# Side-chain requirements for a minibinder against a Psychrilyobacter methyltransferase

The chosen site on protein-L-isoaspartate O-methyltransferase from Psychrilyobacter poses a mixed chemical problem. It presents an exposed strand and hydrophobic side chains among acidic and basic residues, so a binder must satisfy backbone hydrogen bonds and cover nonpolar surface while accommodating charges of both signs. All structures here are predicted, and every effect on binding is a computational judgement of a modelled interface, not a measurement.

Target sequence: MFEKIRKAMVENQLSYRGIKDPRVIAAFLEVERHLFVREEEIEFAYNDYPLPIGSGQTISQPYIVAYMMEKLKIEKDDIVLEVGTGSGYEAALISKIAKQVITLEVDSHLYSESKKKLKQLGYKNIEVLKKNGFEGYEKKAPYDAIIVSAAPVEIPKILMEQLKIGGRMILPLGGFSQQLIYIERNDTDKFSVTGLIYVRFVPMIK

Starting binder sequence: MYYEVEPIEGTDDFVVEFYDDDDELIVRLTMNDRGLPKEIDIKDNEKFLELDLDPELIREVLERYREKR

Backbone model:
């Protein structure tokens, strides 16, 4: 049974390494990561590294996902935009905290599989859309929080415009040497940017 | 479009201001010496959204800063 291994992941890879937000910890205890990996990868589902999910994509490292969610300070009434649905695991985690998750995936295969999986697993507050994620999704904007799982080479101005005042966004920025950055919209025309830890995400070209 | 760079005395930070062809300010960025913005103050949102702040432009801005500092 995976429950003991999942609890060990949370204790040893998240809590011990400084993840303290009880809402994030509870989400990681509840969402069964092994249901979001390929069958041949199930043995490795709770290790602290990415795993392949097809289409040249990976399910992200648990610690990095938890770090990003904690920095965003997601609240129960938040509407959250995720750029890059992938396996659906991150959307599922966020959905345990937020009011609603809008998640965008450009790859037809990943879009179809993640949408089907999230429906089959009973998630009711996740909307999966096949769209170019860096254009955001204006119909549900503005967002309380935006989380991006691919690295642009420049600040994503369109996504910034879709933040509420007081909203915040976290994303990797750069090519080979990527830094997570945290962007806060302080007023209609004013943003602050904070550099965080260095990471390795798939680069976004164009 | 053109820009002007001004070092911030006593720091490794600088301000870069981007202007349109009518000398109207589009955006003011406070940046560190590695090219990461710290503050973004938008004066013309439509023109800001059209402004390509790609890595080559940022490198050019950093070179201009280094010449002044």
């Amino acid at each position: 049974m995976f429950e003991k291994i999942r609890k060990a992941m949370v204790e040893n890879q998240l809590s011990y390494r400084g993840i303290k937000d009880p809402r994030v910890i509870a989400a990681f205890l509840e969402v069964e990561r092994h249901l979001f990996v390929r069958e041949e990868e199930i043995e490795f589902a709770y290790n602290d590294y990415p795993l392949p999910i097809g289409s040249g994509q990976t399910i992200s490292q648990p610690y990095i996902v938890a770090y990003m969610m904690e920095k965003l300070k997601i609240e129960k009434d938040d509407i959250v935009l995720e750029v890059g649905t992938g396996s659906g695991y991150e959307a599922a985690l966020i959905s345990k905290i937020a009011k609603q998750v809008i998640t965008l995936e450009v790859d037809s295969h990943l879009y179809s599989e993640s949408k089907k999986k999230l429906k089959q697993l009973g998630y009711k507050n996740i909307e999966v859309l096949k769209k170019n994620g860096f254009e955001g999704y204006e119909k549900k904007a503005p967002y309380d929080a935006i989380i991006v799982s691919a690295a642009p080479v420049e600040i994503p101005k369109i996504l910034m415009e879709q933040l509420k005042i007081g909203g915040r966004m976290i994303l990797p920025l750069g090519g080979f040497s990527q830094q997570l950055i945290y962007i806060e919209r302080n007023d209609t025309d004013k943003f602050s940017v904070t550099g965080l830890i260095y990471v390795r995400f798939v680069p976004m070209i164009k | 479009m053109y820009y002007e760079v001004e070092p911030i005395e006593g720091t490794d930070d600088f301000v870069v201001e981007f202007y349109d062809d009518d000398d109207e300010l589009i955006v003011r960025l406070t940046m560190n010496d590695r090219g990461l913005p710290k503050e973004i103050d938008i004066k013309d949102n439509e023109k800001f959204l059209e402004l390509d702040l790609d890595p080559e432009l940022i490198r050019e801005v950093l070179e201009r800063y280094r010449e002044k500092r």

The binder has 69 residues, and every residue numbered above 150 belongs to the target. Initially, the binder's fourth strand pairs with the target backbone at Asp189, Phe191 and Val193, while its first helix lies against Lys157 and Glu161. Each candidate is made from, and compared with, the best design so far, called the parent.

## 1. p.Leu53Arg

Leu53, in a binder loop, hydrogen-bonds through its backbone to the target's Glu154. The arginine candidate is far inferior by the score and is discarded. It has no reliable docked arrangement, so the contacts offer no explanation, although a nearby acid is evidently not enough to recommend arginine.

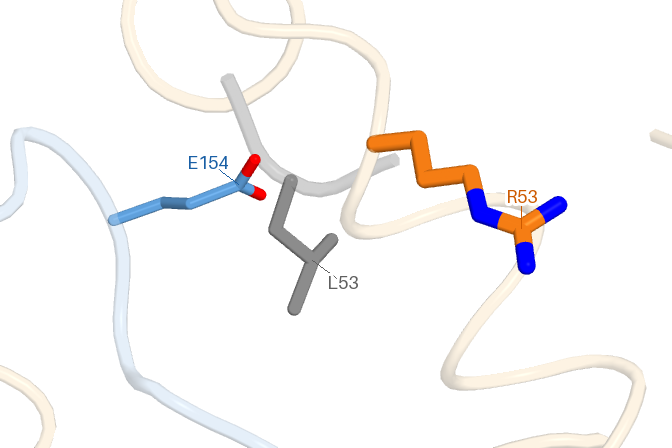
The p.Leu53Arg variant laid onto the parent's pose near Glu154, with the old side chain gray, the new one orange and target residues blue. The close-ups each come from a single predicted structure, whose polar contacts are dashed; the description keeps to bonds found in a majority of the models.

## 2. p.Asn45Lys

Asn45, in the first helix, forms a hydrogen bond with Glu161. Lysine here is predicted to boost binding greatly, and this candidate becomes the parent. Lys45 both packs against Glu161 and forms a salt bridge with it. The gain probably comes from a long side chain that supplies nonpolar contact along its stem and a complementary charge at its tip.

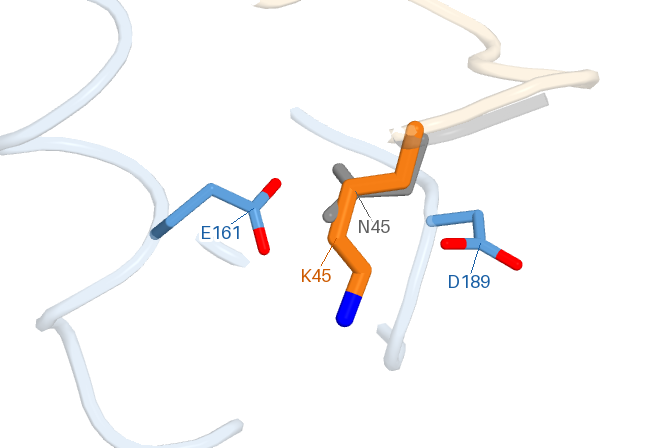
The p.Asn45Lys replacement with target residues Glu161 and Asp189.

## 3. p.Leu36Val, p.Glu39Arg and p.Phe48Trp

Loop residue Leu36 rests on Ile181, strand residue Glu39 grazes Phe191 and Ser192, and helical Phe48 packs against Lys157 and Met160. The combination underperforms severely in silico and is dropped. Its placement on the target is uncertain, and the effects of a shorter side chain, a reversed charge and a larger ring cannot be separated.

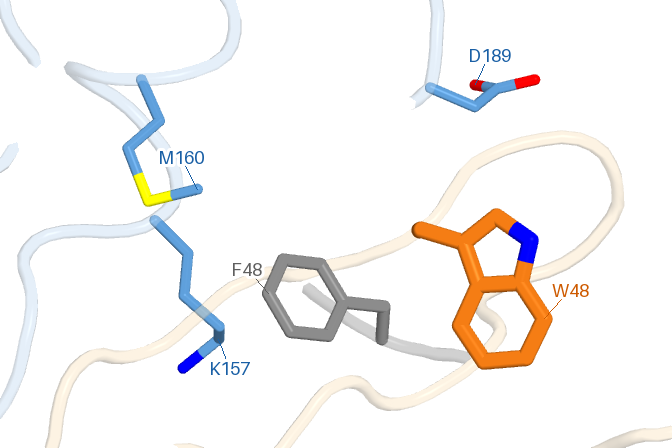
The p.Phe48Trp replacement, with the variant laid onto the parent's pose beside Lys157, Met160 and Asp189.

## 4. p.Leu36Phe

Here Leu36, the partner of Ile181, is replaced alone. The modelled interface deteriorates sharply, and the parent stands. Phe36 packs against Gln179 instead, while binder Pro37 gains contact with Val193. The rigid ring seems unable to reproduce leucine's fit, exchanging a hydrophobic partner for a polar one.

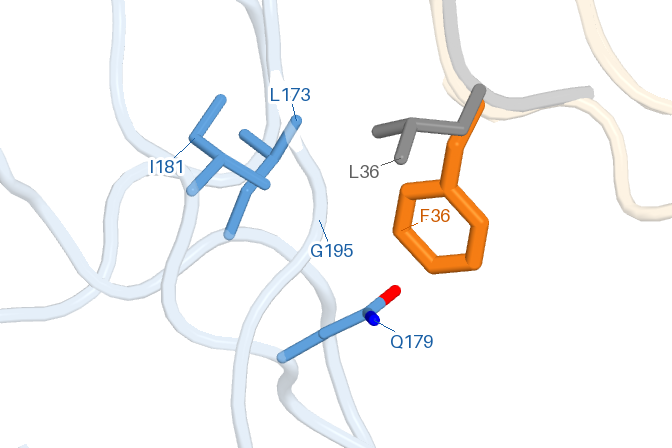
The p.Leu36Phe replacement among Leu173, Gln179, Ile181 and Gly195.

## 5. p.Leu53Arg

Arginine again replaces Leu53, whose backbone bonds to Glu154, now in a parent carrying Lys45. The candidate is a much poorer predicted binder and is rejected. Once more no dependable pose emerges, so the added salt bridge does not appear to make this replacement tolerable.

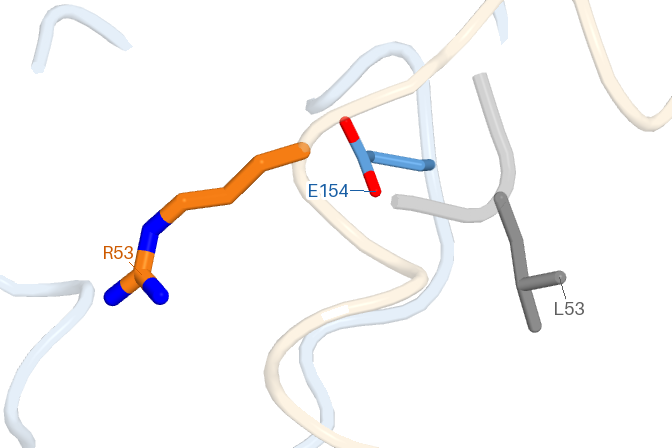
The p.Leu53Arg variant superposed on the parent's pose, with Glu154 drawn.

## 6. p.Leu36Tyr, p.Leu51Asn and p.Asp52Asn

Leu36 contacts Ile181, the backbone of loop residue Leu51 bonds to Lys157, and Asp52 lies near the like-charged Glu154. Together the replacements are predicted to diminish binding greatly, and none is retained. The model cannot place this candidate with confidence. An aromatic ring at position 36 is a plausible liability, given candidate 4, but either asparagine may contribute.

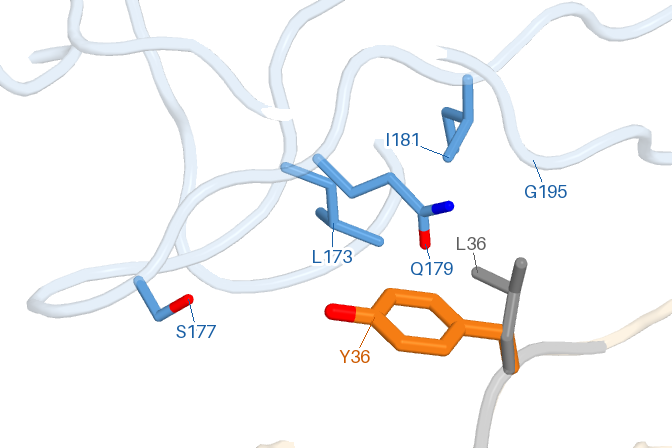
The p.Leu36Tyr replacement with Leu173, Ser177, Gln179, Ile181 and Gly195.

## 7. p.Pro55Arg

Pro55, in the second helix, packs against Val153. The arginine candidate is inferior by the score, leaving the parent in place. Arg55 finds no lasting partner, and binder Phe48 loses contact with Met160. A compact nonpolar ring probably suits the valine better than a flexible, charged chain does.

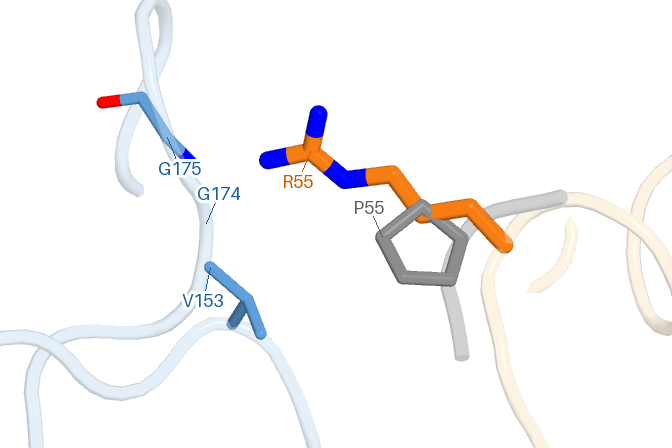
The p.Pro55Arg replacement near Val153, Gly174 and Gly175.

## 8. p.Phe48Trp

Phe48, which lies against Lys157 and Met160, is now replaced alone. The candidate outperforms the parent in silico and succeeds it. Trp48 keeps the packing on Lys157, although neither it nor binder Ile40 now packs on Met160. The broader indole may cover the lysine's aliphatic stem better, but the contacts alone do not explain the gain. The loss in candidate 3 therefore probably arises from its other replacements or from their combination with this one.

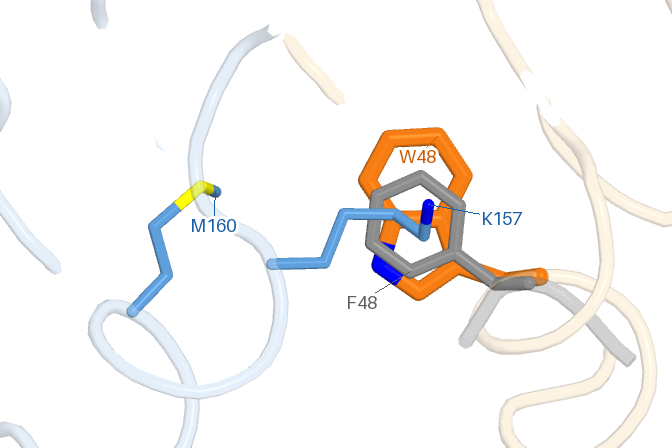
The p.Phe48Trp replacement beside Lys157 and Met160.

## 9. p.Arg34Glu

Loop residue Arg34 only brushes Tyr198. With glutamate, predicted binding is essentially unchanged, and the parent is kept. Glu34 makes the same marginal contact, suggesting that charge matters little at this edge of the interface.

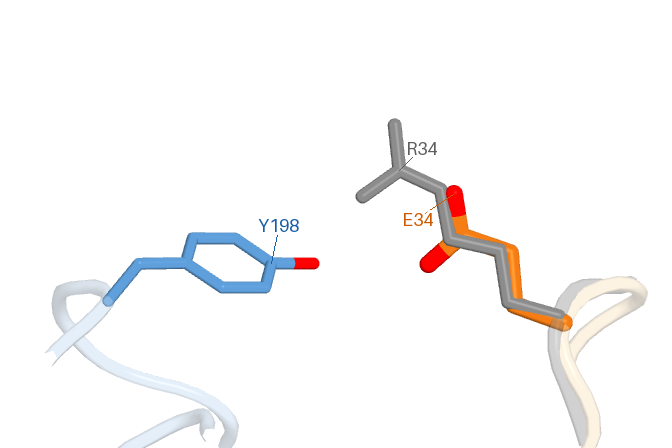
The p.Arg34Glu replacement next to Tyr198.

## 10. p.Asp41Asn

Asp41, on the pairing strand, packs against Lys190. The asparagine candidate is a poorer predicted binder and is set aside. Asn41 only skims Asp189 and Lys190. Since the two side chains are similar in size, the negative charge probably helps hold aspartate against the lysine, even without a modelled salt bridge.

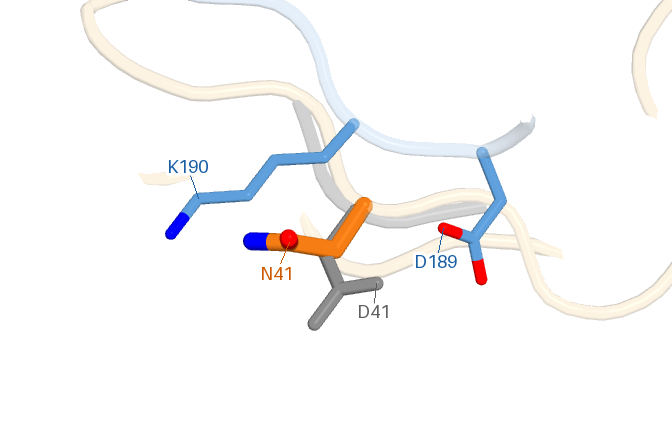
The p.Asp41Asn replacement with Asp189 and Lys190.

## 11. p.Arg59Glu

Arg59, in the second helix, has no persistent contact with the target. The charge reversal is neutral by the score and is not adopted. Glu59 is equally unengaged, as expected of a position outside the interface.

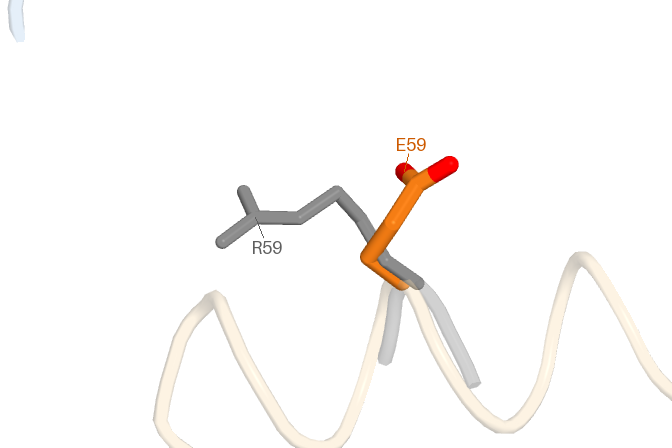
The p.Arg59Glu replacement, with no target residue near enough to draw.

## 12. p.Arg34Ile

Arg34, at the fringe of Tyr198, is now exchanged for a branched hydrophobic residue. The candidate performs on a par with the parent in silico, so arginine stays. Ile34 touches Gln179 and Tyr198 only lightly. Basic, acidic and nonpolar residues fare alike here, presumably because none engages the target closely.

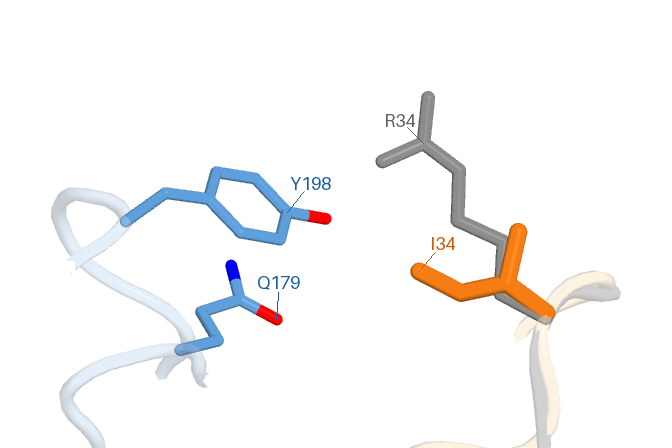
The p.Arg34Ile replacement near Gln179 and Tyr198.

## 13. p.Lys38Leu, p.Ile42Tyr and p.Leu53Asp

Lys38 pairs with the backbone of Val193. Ile42 pairs with that of Asp189 and packs against Asp189 and Phe191, while Leu53 only grazes Glu154 in this parent. The modelled interface deteriorates markedly, and the candidate is discarded.

Both backbone pairings survive. Tyr42 adds packing on Glu161 and hydrogen bonds to it and to the Thr188 backbone, while Asp53 and binder Trp48 gain a salt bridge and a backbone hydrogen bond, respectively, with Lys157. However, Asp53 sits near Glu154, binder Asp41 approaches Asp189, and Leu36 loses its packing on Ile181. Repulsion and lost packing may outweigh the new bonds, though no single replacement can be blamed.

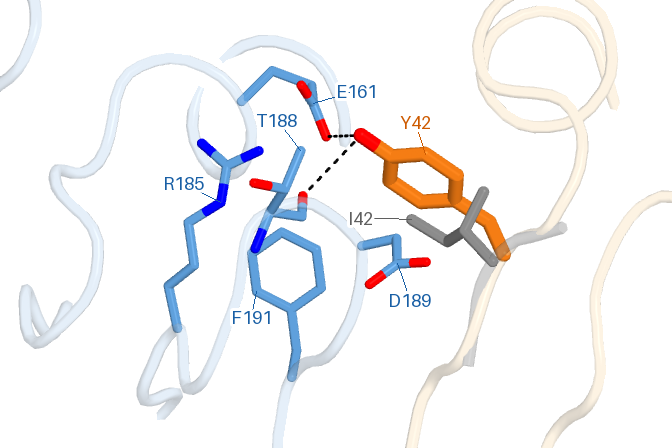
The p.Ile42Tyr replacement among Glu161, Arg185, Thr188, Asp189 and Phe191.

## 14. p.Lys38Ser, p.Leu49Ile and p.Asp54Gln

Lys38 pairs with Val193, helical Leu49 packs against Lys157, and loop residue Asp54 lies near the like-charged Glu154. This candidate is far inferior by the score and is not carried forward. Ser38 preserves the pairing, Gln54 grazes Val153 and Glu154, and binder Leu53 regains its backbone bond to Glu154, but Ile49 largely loses contact with Lys157. That loss could contribute, as could serine's lower strand propensity; neither is tested alone.

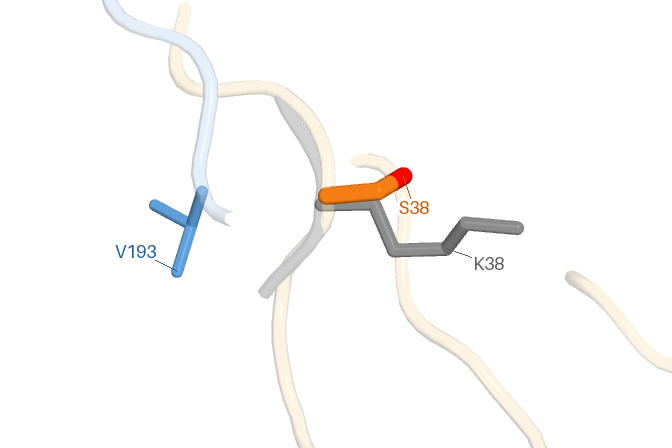
The p.Lys38Ser replacement opposite Val193.

## 15. p.Glu46Lys, p.Glu50Gly and p.Asp54Thr

Glu46 and Glu50, in the first helix, make no sustained target contact, whereas Asp54 lies close to Glu154. The modelled interface improves, and the candidate becomes the parent. Lys46 remains unengaged, Gly50 brushes Lys157, Thr54 brushes Glu154, and binder Asp52 gains a salt bridge with Lys157. Reduced negative charge near the target's acids may help, but credit belongs to the set. Candidate 14 also removes the charge at position 54, so that change does not guarantee a gain.

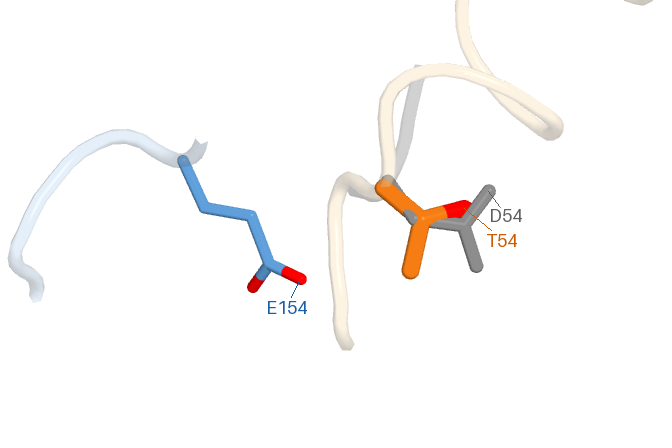
The p.Asp54Thr replacement beside Glu154.

## What the predictions favor

Candidate 15 is the best design overall, carrying p.Asn45Lys, p.Glu46Lys, p.Phe48Trp, p.Glu50Gly and p.Asp54Thr. It is a far better predicted binder than the starting design, and its interface is modelled with confidence.

Final binder sequence: MYYEVEPIEGTDDFVVEFYDDDDELIVRLTMNDRGLPKEIDIKDKKKWLGLDLTPELIREVLERYREKR

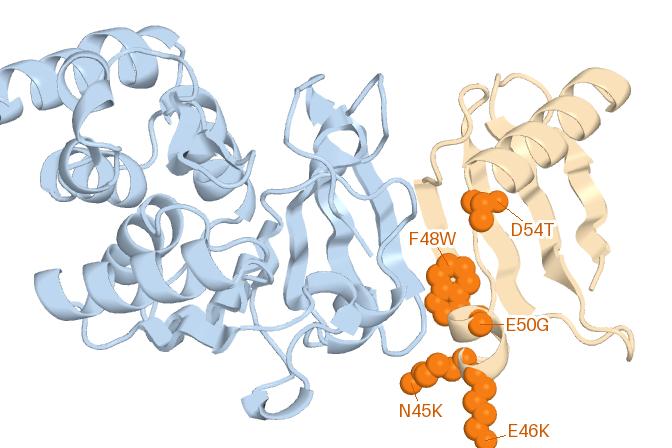
The final complex, with the target pale blue, the binder pale orange and side chains that differ from the start as orange spheres.

The predictions favor a binder whose Lys38, Ile40 and Ile42 pair with the target backbone at Val193, Phe191 and Asp189. Around this strand they favor aliphatic packing: Leu36 on Ile181 and Val193, Pro37 on Ile155, Ile40 on Val193, Ile42 on Phe191 and Pro55 on Val153. Lys157 is met by the nonpolar side chains of Trp48 and Leu49, the backbone of Leu51 and the carboxylate of Asp52.

Charge is favored where it has a well-placed partner. Lys45 opposite Glu161 gives the largest predicted gain, despite lying near Arg185 in the final model, and aspartate is preferred to asparagine at position 41 beside Lys190. A neutral residue at position 54 may ease repulsion from Glu154, while positions 34 and 59 appear tolerant. The predictions disfavor an aromatic ring at position 36 and arginine at positions 53 or 55, and they caution against gaining polar bonds at the cost of hydrophobic packing or crowded like charges.